# Substitutions in a minibinder against a chemoreceptor zinc-binding domain-containing protein

The starting design is a 75-residue helical minibinder modelled against a chemoreceptor zinc-binding domain-containing protein from a Rhodospirillaceae bacterium.

Target sequence: MVMKFHELVKAHFAWRNNLLNEIKNGVTEQMILDTHKDDLCAIGHWFHGEGQNLFAGVAEFEAAKIAHAQFHQSVALSLSEDAALAGDEQFDVMLKAFRSLNDKIGHMD

Starting binder: SLEFVKEVVKELKAEIKKFGKEFGVDPKEVEKVLKEIEKILEAPGSDTEEALEEKEIAIYKVHFNFKRDAILRNR

Computed backbone of the complex, before any changes:
């Protein structure tokens, strides 16, 4: 299955919003550990599963996968340091990589 | 598509109003945020997919930042 850019954007804003709801009750060690993992969210499942099967070795895919993992790491670090839910710079880098992947996939059709 | 972005705006504005009441956000601040979203949607620009995606992203950011600021103030 090929994910559209709109869906990728919506999914990660939804992920960030859900995390906001969780931090209202305090940041836990498990929350930091889970946030760090790039394979628990729907997009992460795609990158490590069907997406990997379809696009392994495609430069835009590999870059998007790395940027997605780096975004998760950035947010987890923010939770551990100041609970400000930062990571805005890495989020923008990730979205740019998602756009490039989406454009590449569209040209492969 | 513009229609998709308009639907996103409708949904996010409703959530901002509901969230603002829940967290006791100053109604003037809520109205300012709602106006900012409308300004982004109504901005003159290309109908290209890229331009619409940039509007969509900007609107999601305004919504997320509003919620983050409100939540962090109440912690």

The binder rests mainly on its third helix, where I57, Y60, F64 and I71 cover a hydrophobic stretch of the target that includes F5, V9, F13, L20, L85 and L95. Salt bridges run alongside, joining binder E53 and E54 to target R99, binder K61 to target D92, and binder R68 to target D88. From the first helix, binder F4 meets target H6 and binder F23 meets target K24.

Every structure here, like every gain, loss or lack of change in binding, is a computational estimate rather than a measurement. Each design is compared with its parent, the best design up to that point.

## E53D

Does E53D make the binder–target association less stable?

Prediction: No, stability is about the same. Glutamate at this third-helix position lies against target F5 and forms a salt bridge with target R99. The shorter aspartate does both and also presses against R99, although binder E54 loses its own bridge to that arginine. Either acid seems to fit, and the parent keeps E53.

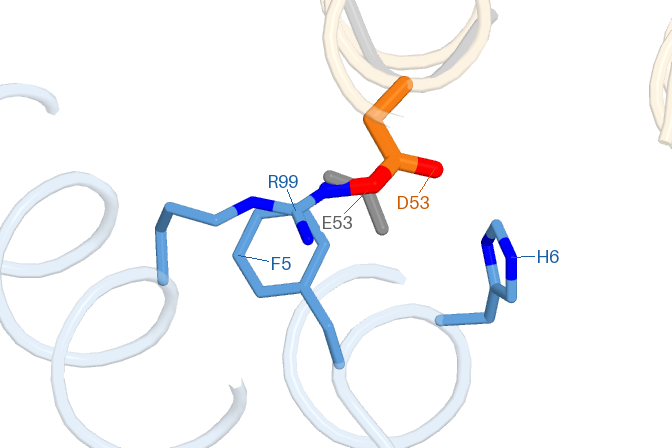
E53D near target F5, H6 and R99, with the old side chain in gray, the new one in orange and target residues in blue. Throughout, dashed lines are the polar contacts of just the one model drawn; some don't hold up in repeat predictions, and the text doesn't count them.

## E53K

Is the E53K design going to bind the target worse?

Prediction: Yes, worse. Lysine still touches target F5 but trades the salt bridge with target R99 for one with target D103, while binder E50 pairs with R99 instead. A positive charge near that arginine may cost more than the new pairings return. The substitution is dropped.

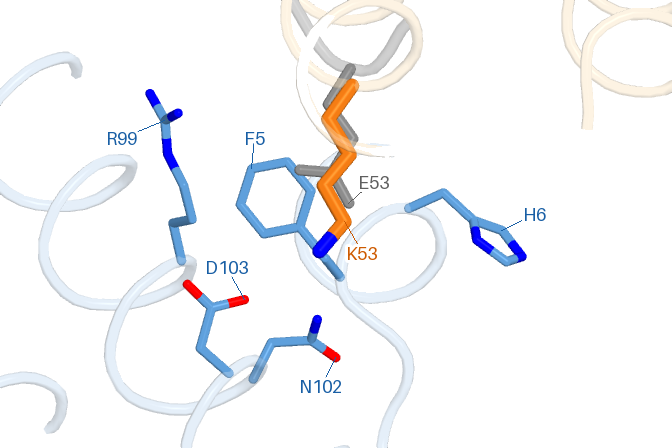
E53K with target F5, H6, R99, N102 and D103.

## I71A

Is I71A a substitution I'd regret ordering, binding-wise?

Prediction: Probably; binding gets worse. Near the end of the third helix, isoleucine nestles against target L20 and K24, whereas alanine makes no lasting contact. A methyl group is probably too small to cover the leucine and the hydrocarbon part of the lysine. The parent keeps I71.

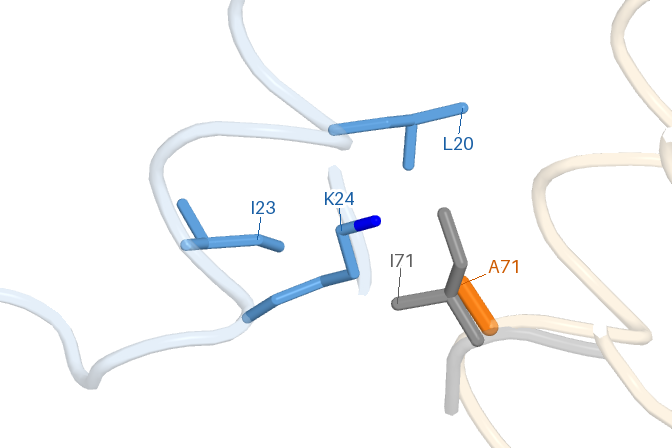
I71A beside target L20, I23 and K24.

## K67I

Does K67I destabilize the complex?

Prediction: Yes, association becomes less stable. This third-helix lysine donates a hydrogen bond to target N17. Isoleucine cannot, and leans on target L20 instead. Nearby, binder R68 loses its salt bridge to target D88, though it also escapes the like charge of target R16. The added hydrophobic contact apparently does not repay the polar losses, and K67 stays.

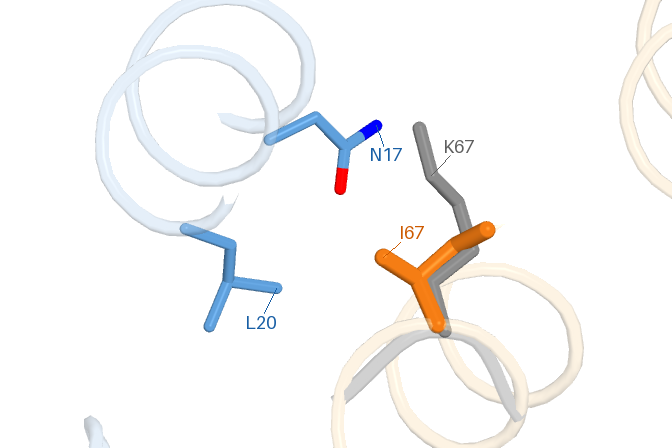
K67I with target N17 and L20.

## F4R

Will the F4R design bind the target worse?

Prediction: No, about equally. Arginine lies against target H6 from the first helix, as phenylalanine does, suggesting that an aromatic ring is unnecessary here. Elsewhere, binder E22 gains a salt bridge with target K24 and binder F64 loses contact with target F13. The parent is unchanged.

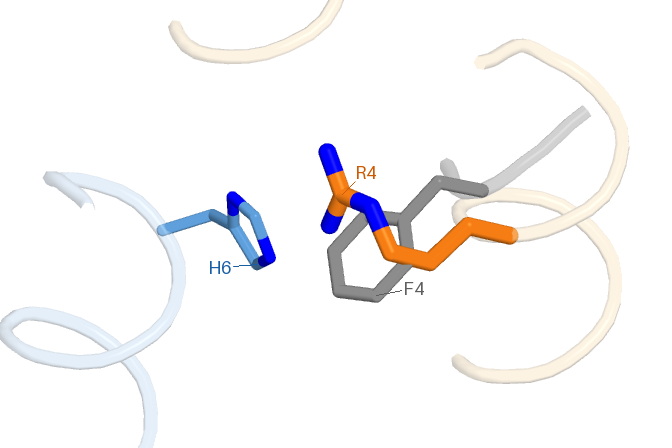
F4R next to target H6.

## Y60R

Would I regret ordering Y60R, as far as binding goes?

Prediction: No, it improves binding. In the middle of the third helix, tyrosine covers target V9 and F13, while arginine keeps only the F13 contact. Binder I57 now reaches that ring too, and binder F64 loses it. Arginine's long chain and flat tip can lie against an aromatic ring while staying partly solvated, but the contacts do not clearly explain the gain. This design becomes the parent.

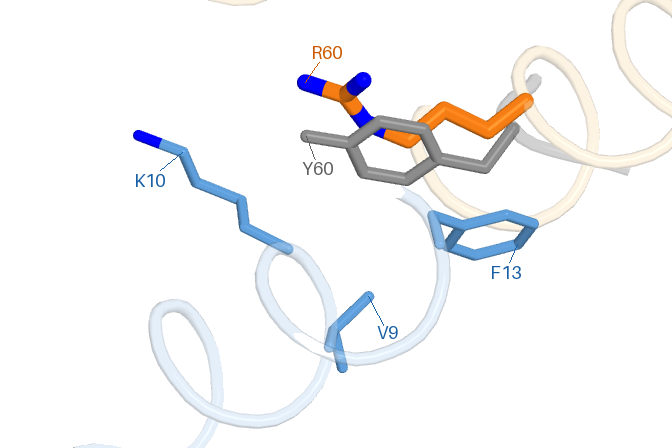
Y60R with target V9, K10 and F13.

## E22K

Does E22K make the association less stable?

Prediction: Yes, the complex is less stable. The first-helix glutamate has no persistent partner on the target, but lysine brings a positive charge close to target K24. Repulsion is a plausible cause. Other losses may contribute, including the hydrogen bond from binder R75 to the backbone of target A83 and the packing of binder R68 against target L85. The parent keeps E22.

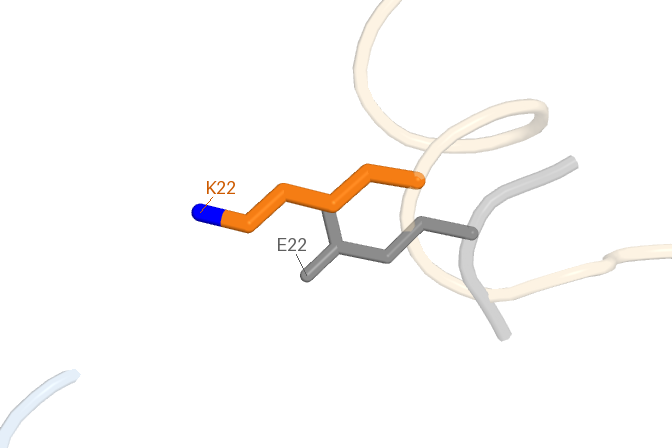
E22K, with no target residue near enough to be drawn.

## F23L

Is the F23L design going to hold the target less tightly?

Prediction: No, about equally. Phenylalanine on the first helix rests against target K24, and the smaller leucine gives up that contact. Binder I57 also loses touch with target F13. The ring's contact with the lysine seems to add little, and the substitution is not carried forward.

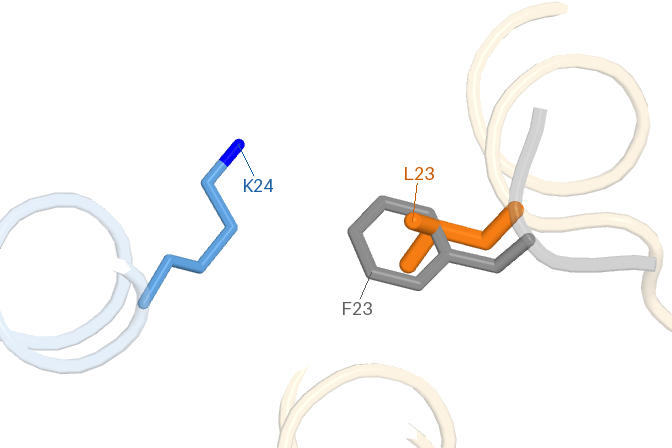
F23L beside target K24.

## F4I

Is F4I something I'd regret ordering for its effect on binding?

Prediction: No, binding improves. Phenylalanine sits against target H6, whereas isoleucine only grazes it, and no new contact explains the gain. Isoleucine might sit better within the binder itself, but that is conjecture. F4I joins Y60R in the parent.

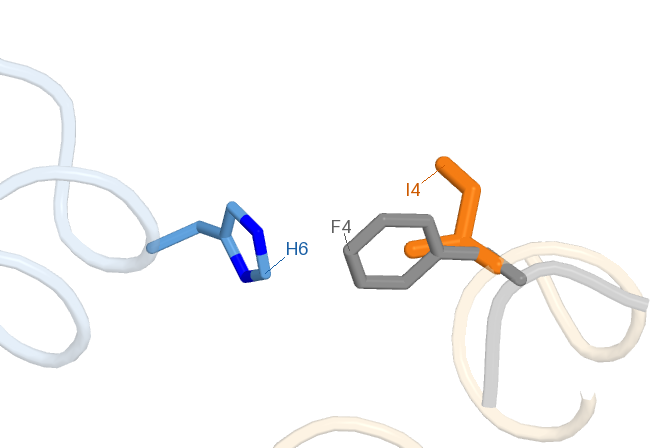
F4I next to target H6.

## K67T

Does K67T weaken the binder–target association?

Prediction: Yes, association becomes less stable. Threonine touches target L20 and loses the hydrogen bond to target N17, presumably because its hydroxyl lacks lysine's reach. Binder R75 also exchanges its bond to the backbone of target A83 for a salt bridge with target D82. Isoleucine and threonine both forfeit N17 and both fare worse, which suggests that this hydrogen bond matters. K67 stays.

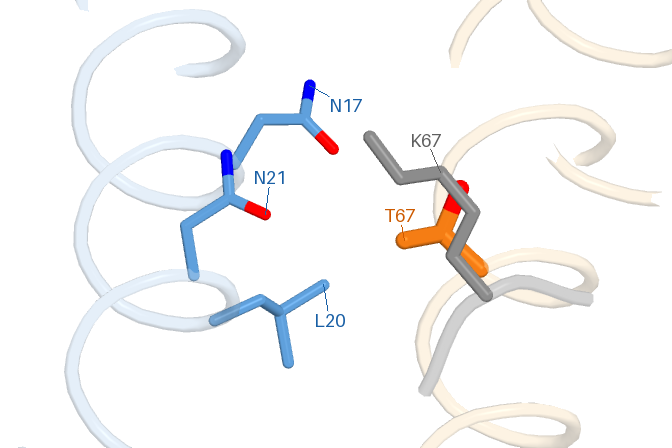
K67T with target N17, L20 and N21.

## E53Q

Is the E53Q design going to bind the target worse?

Prediction: No, about equally. Glutamine keeps the contact with target F5 and replaces the salt bridge to target R99 with a hydrogen bond. A neutral polar partner for the arginine therefore appears sufficient, in contrast to the positively charged lysine. The parent keeps E53.

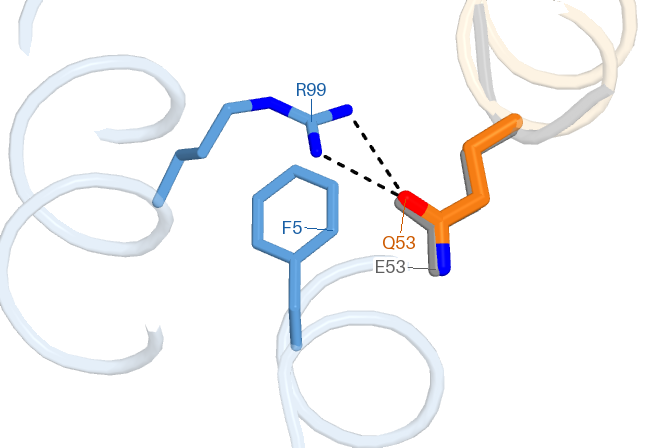
E53Q with target F5 and R99.

## E53T, L72V and R75Y

Would I regret ordering E53T, L72V and R75Y together?

Prediction: Probably; binding gets far worse. Binder T53 still touches target F5 but no longer engages target R99, and binder E50 loses contact with that arginine too. At the end of the third helix, V72 settles against target A84, where leucine only brushes target I23, A83 and A84. The binder's terminal Y75 lies against target G26, giving up arginine's hydrogen bonds to the backbone of target D82 and A83.

Losing polar contacts at both ends of the interface could explain the large drop, but no substitution can be singled out. None is kept.

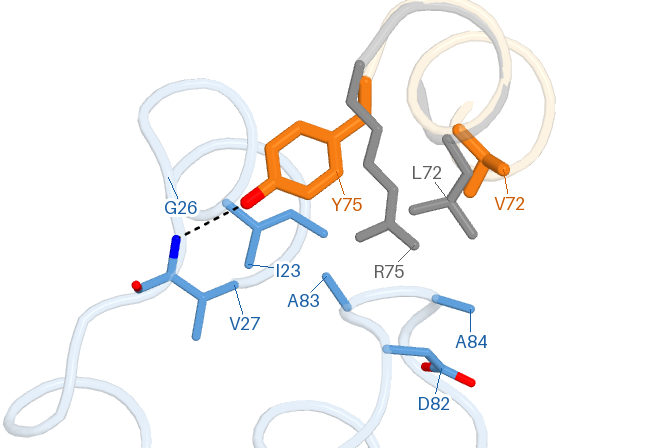
R75Y and L72V with target I23, G26, V27, D82, A83 and A84.

## K32E, I71V and R75Q

Do K32E, I71V and R75Q together make the association less stable?

Prediction: No, stability is about the same. Binder position 32, on the second helix, does not engage the target with either charge. Binder V71 preserves the contacts with target L20 and K24 that alanine loses. Binder Q75 hydrogen-bonds to the backbone of target I23 instead of D82 and A83, and binder E50 again loses target R99.

These shared losses seem unlikely to explain the previous design's drop by themselves, although effects here could cancel. The parent is unchanged.

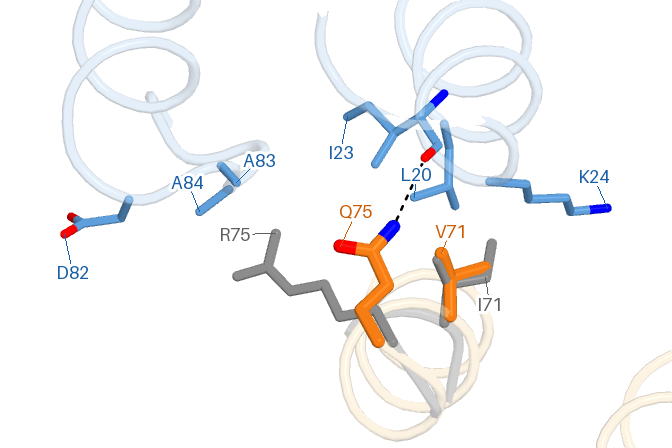
I71V and R75Q with target L20, I23, K24, D82, A83 and A84.

## I16V

Will the I16V design bind the target worse?

Prediction: No, about equally. Neither side chain at this first-helix position makes a lasting contact with the target, and trimming one carbon probably disturbs the binder little. The parent keeps I16.

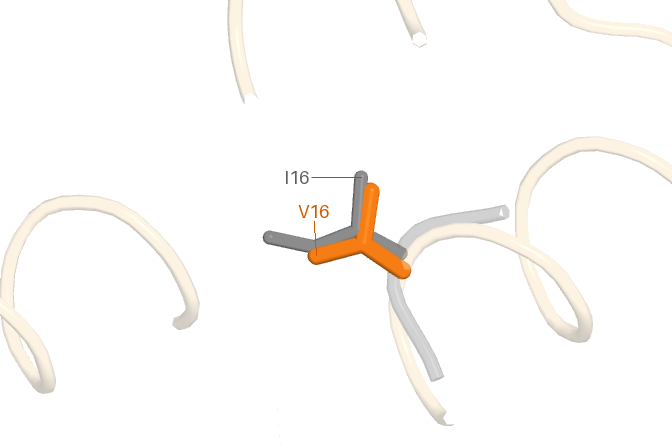
I16V, with no target residue close enough to appear.

## R60W

Is R60W a substitution I'd regret ordering, binding-wise?

Prediction: Probably; binding gets worse. Tryptophan keeps the contact with target F13 and adds target K10. Binder F64 regains target F13, while binder E50 loses target R99. The contacts offer no clear cause, but tyrosine and tryptophan both trail arginine, so the site may suit a flexible, charged side chain better than a bulky ring. R60 stays.

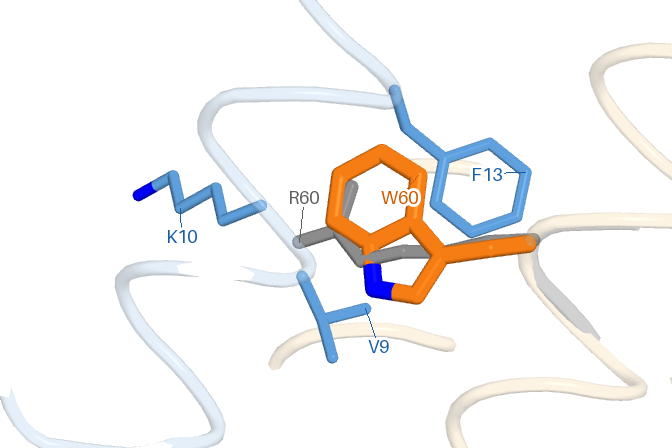
R60W with target V9, K10 and F13.

## F23E, E53D and I71V

Do F23E, E53D and I71V together destabilize the complex?

Prediction: No, association becomes more stable. Binder E23 turns a nonpolar contact with target K24 into a salt bridge. Binder D53 keeps target F5 and the bridge to target R99 while also lying against that arginine, and binder V71 retains target L20 and K24. Binder F64 regains target F13.

The new salt bridge is an appealing explanation, since E53D alone and I71V in another combination change little. Those designs have different backgrounds, however, and F23E is never tested alone, so the credit belongs to the set. All three are carried forward.

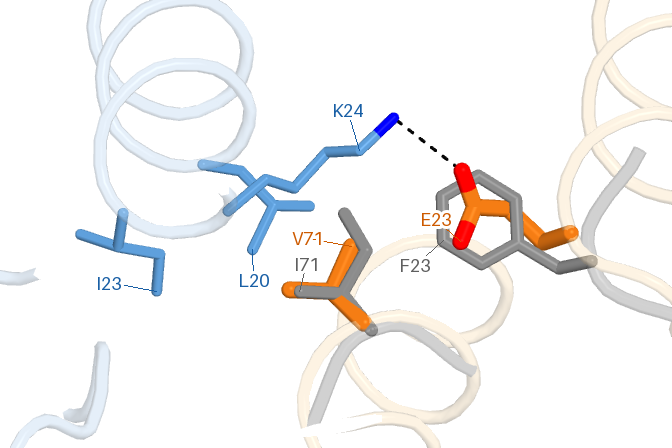
I71V and F23E with target L20, I23 and K24.

## The resulting design

The best design overall carries F4I, F23E, E53D, Y60R and I71V. It is predicted to bind far better than the starting design, and its interface is modelled with confidence.

Final binder: SLEIVKEVVKELKAEIKKFGKEEGVDPKEVEKVLKEIEKILEAPGSDTEEALDEKEIAIRKVHFNFKRDAVLRNR

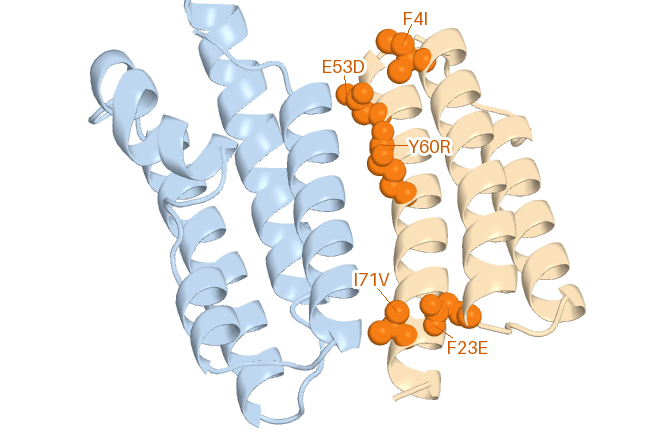
The whole final complex, with the target in pale blue, the binder in pale orange and side chains that differ from the start as orange spheres.

## What this target wants from a binder

The predictions favor a helix with a hydrophobic face and polar edges. Binder I57 covers target F5, V9 and L95, binder F64 covers target F13, R16, L20 and L85, and binder K61 and R68 pair with target D92 and D88. These positions are never substituted, so their importance is inferred from contacts alone.

On the same helix, the predictions favor isoleucine or valine at 71 against target L20 and K24, lysine at 67 to reach target N17, and arginine at 60 beside target F13. Binder position 53 suits an acid or glutamine facing target R99. On the first helix, isoleucine is preferred at 4, and glutamate at 23, opposite target K24, belongs to the best combination.

The predictions disfavor lysine at binder positions 22 and 53, near the target's positive charges, as well as alanine at 71, large aromatic rings at 60, replacements at 67 that lose the hydrogen bond, and the combination of E53T, L72V and R75Y.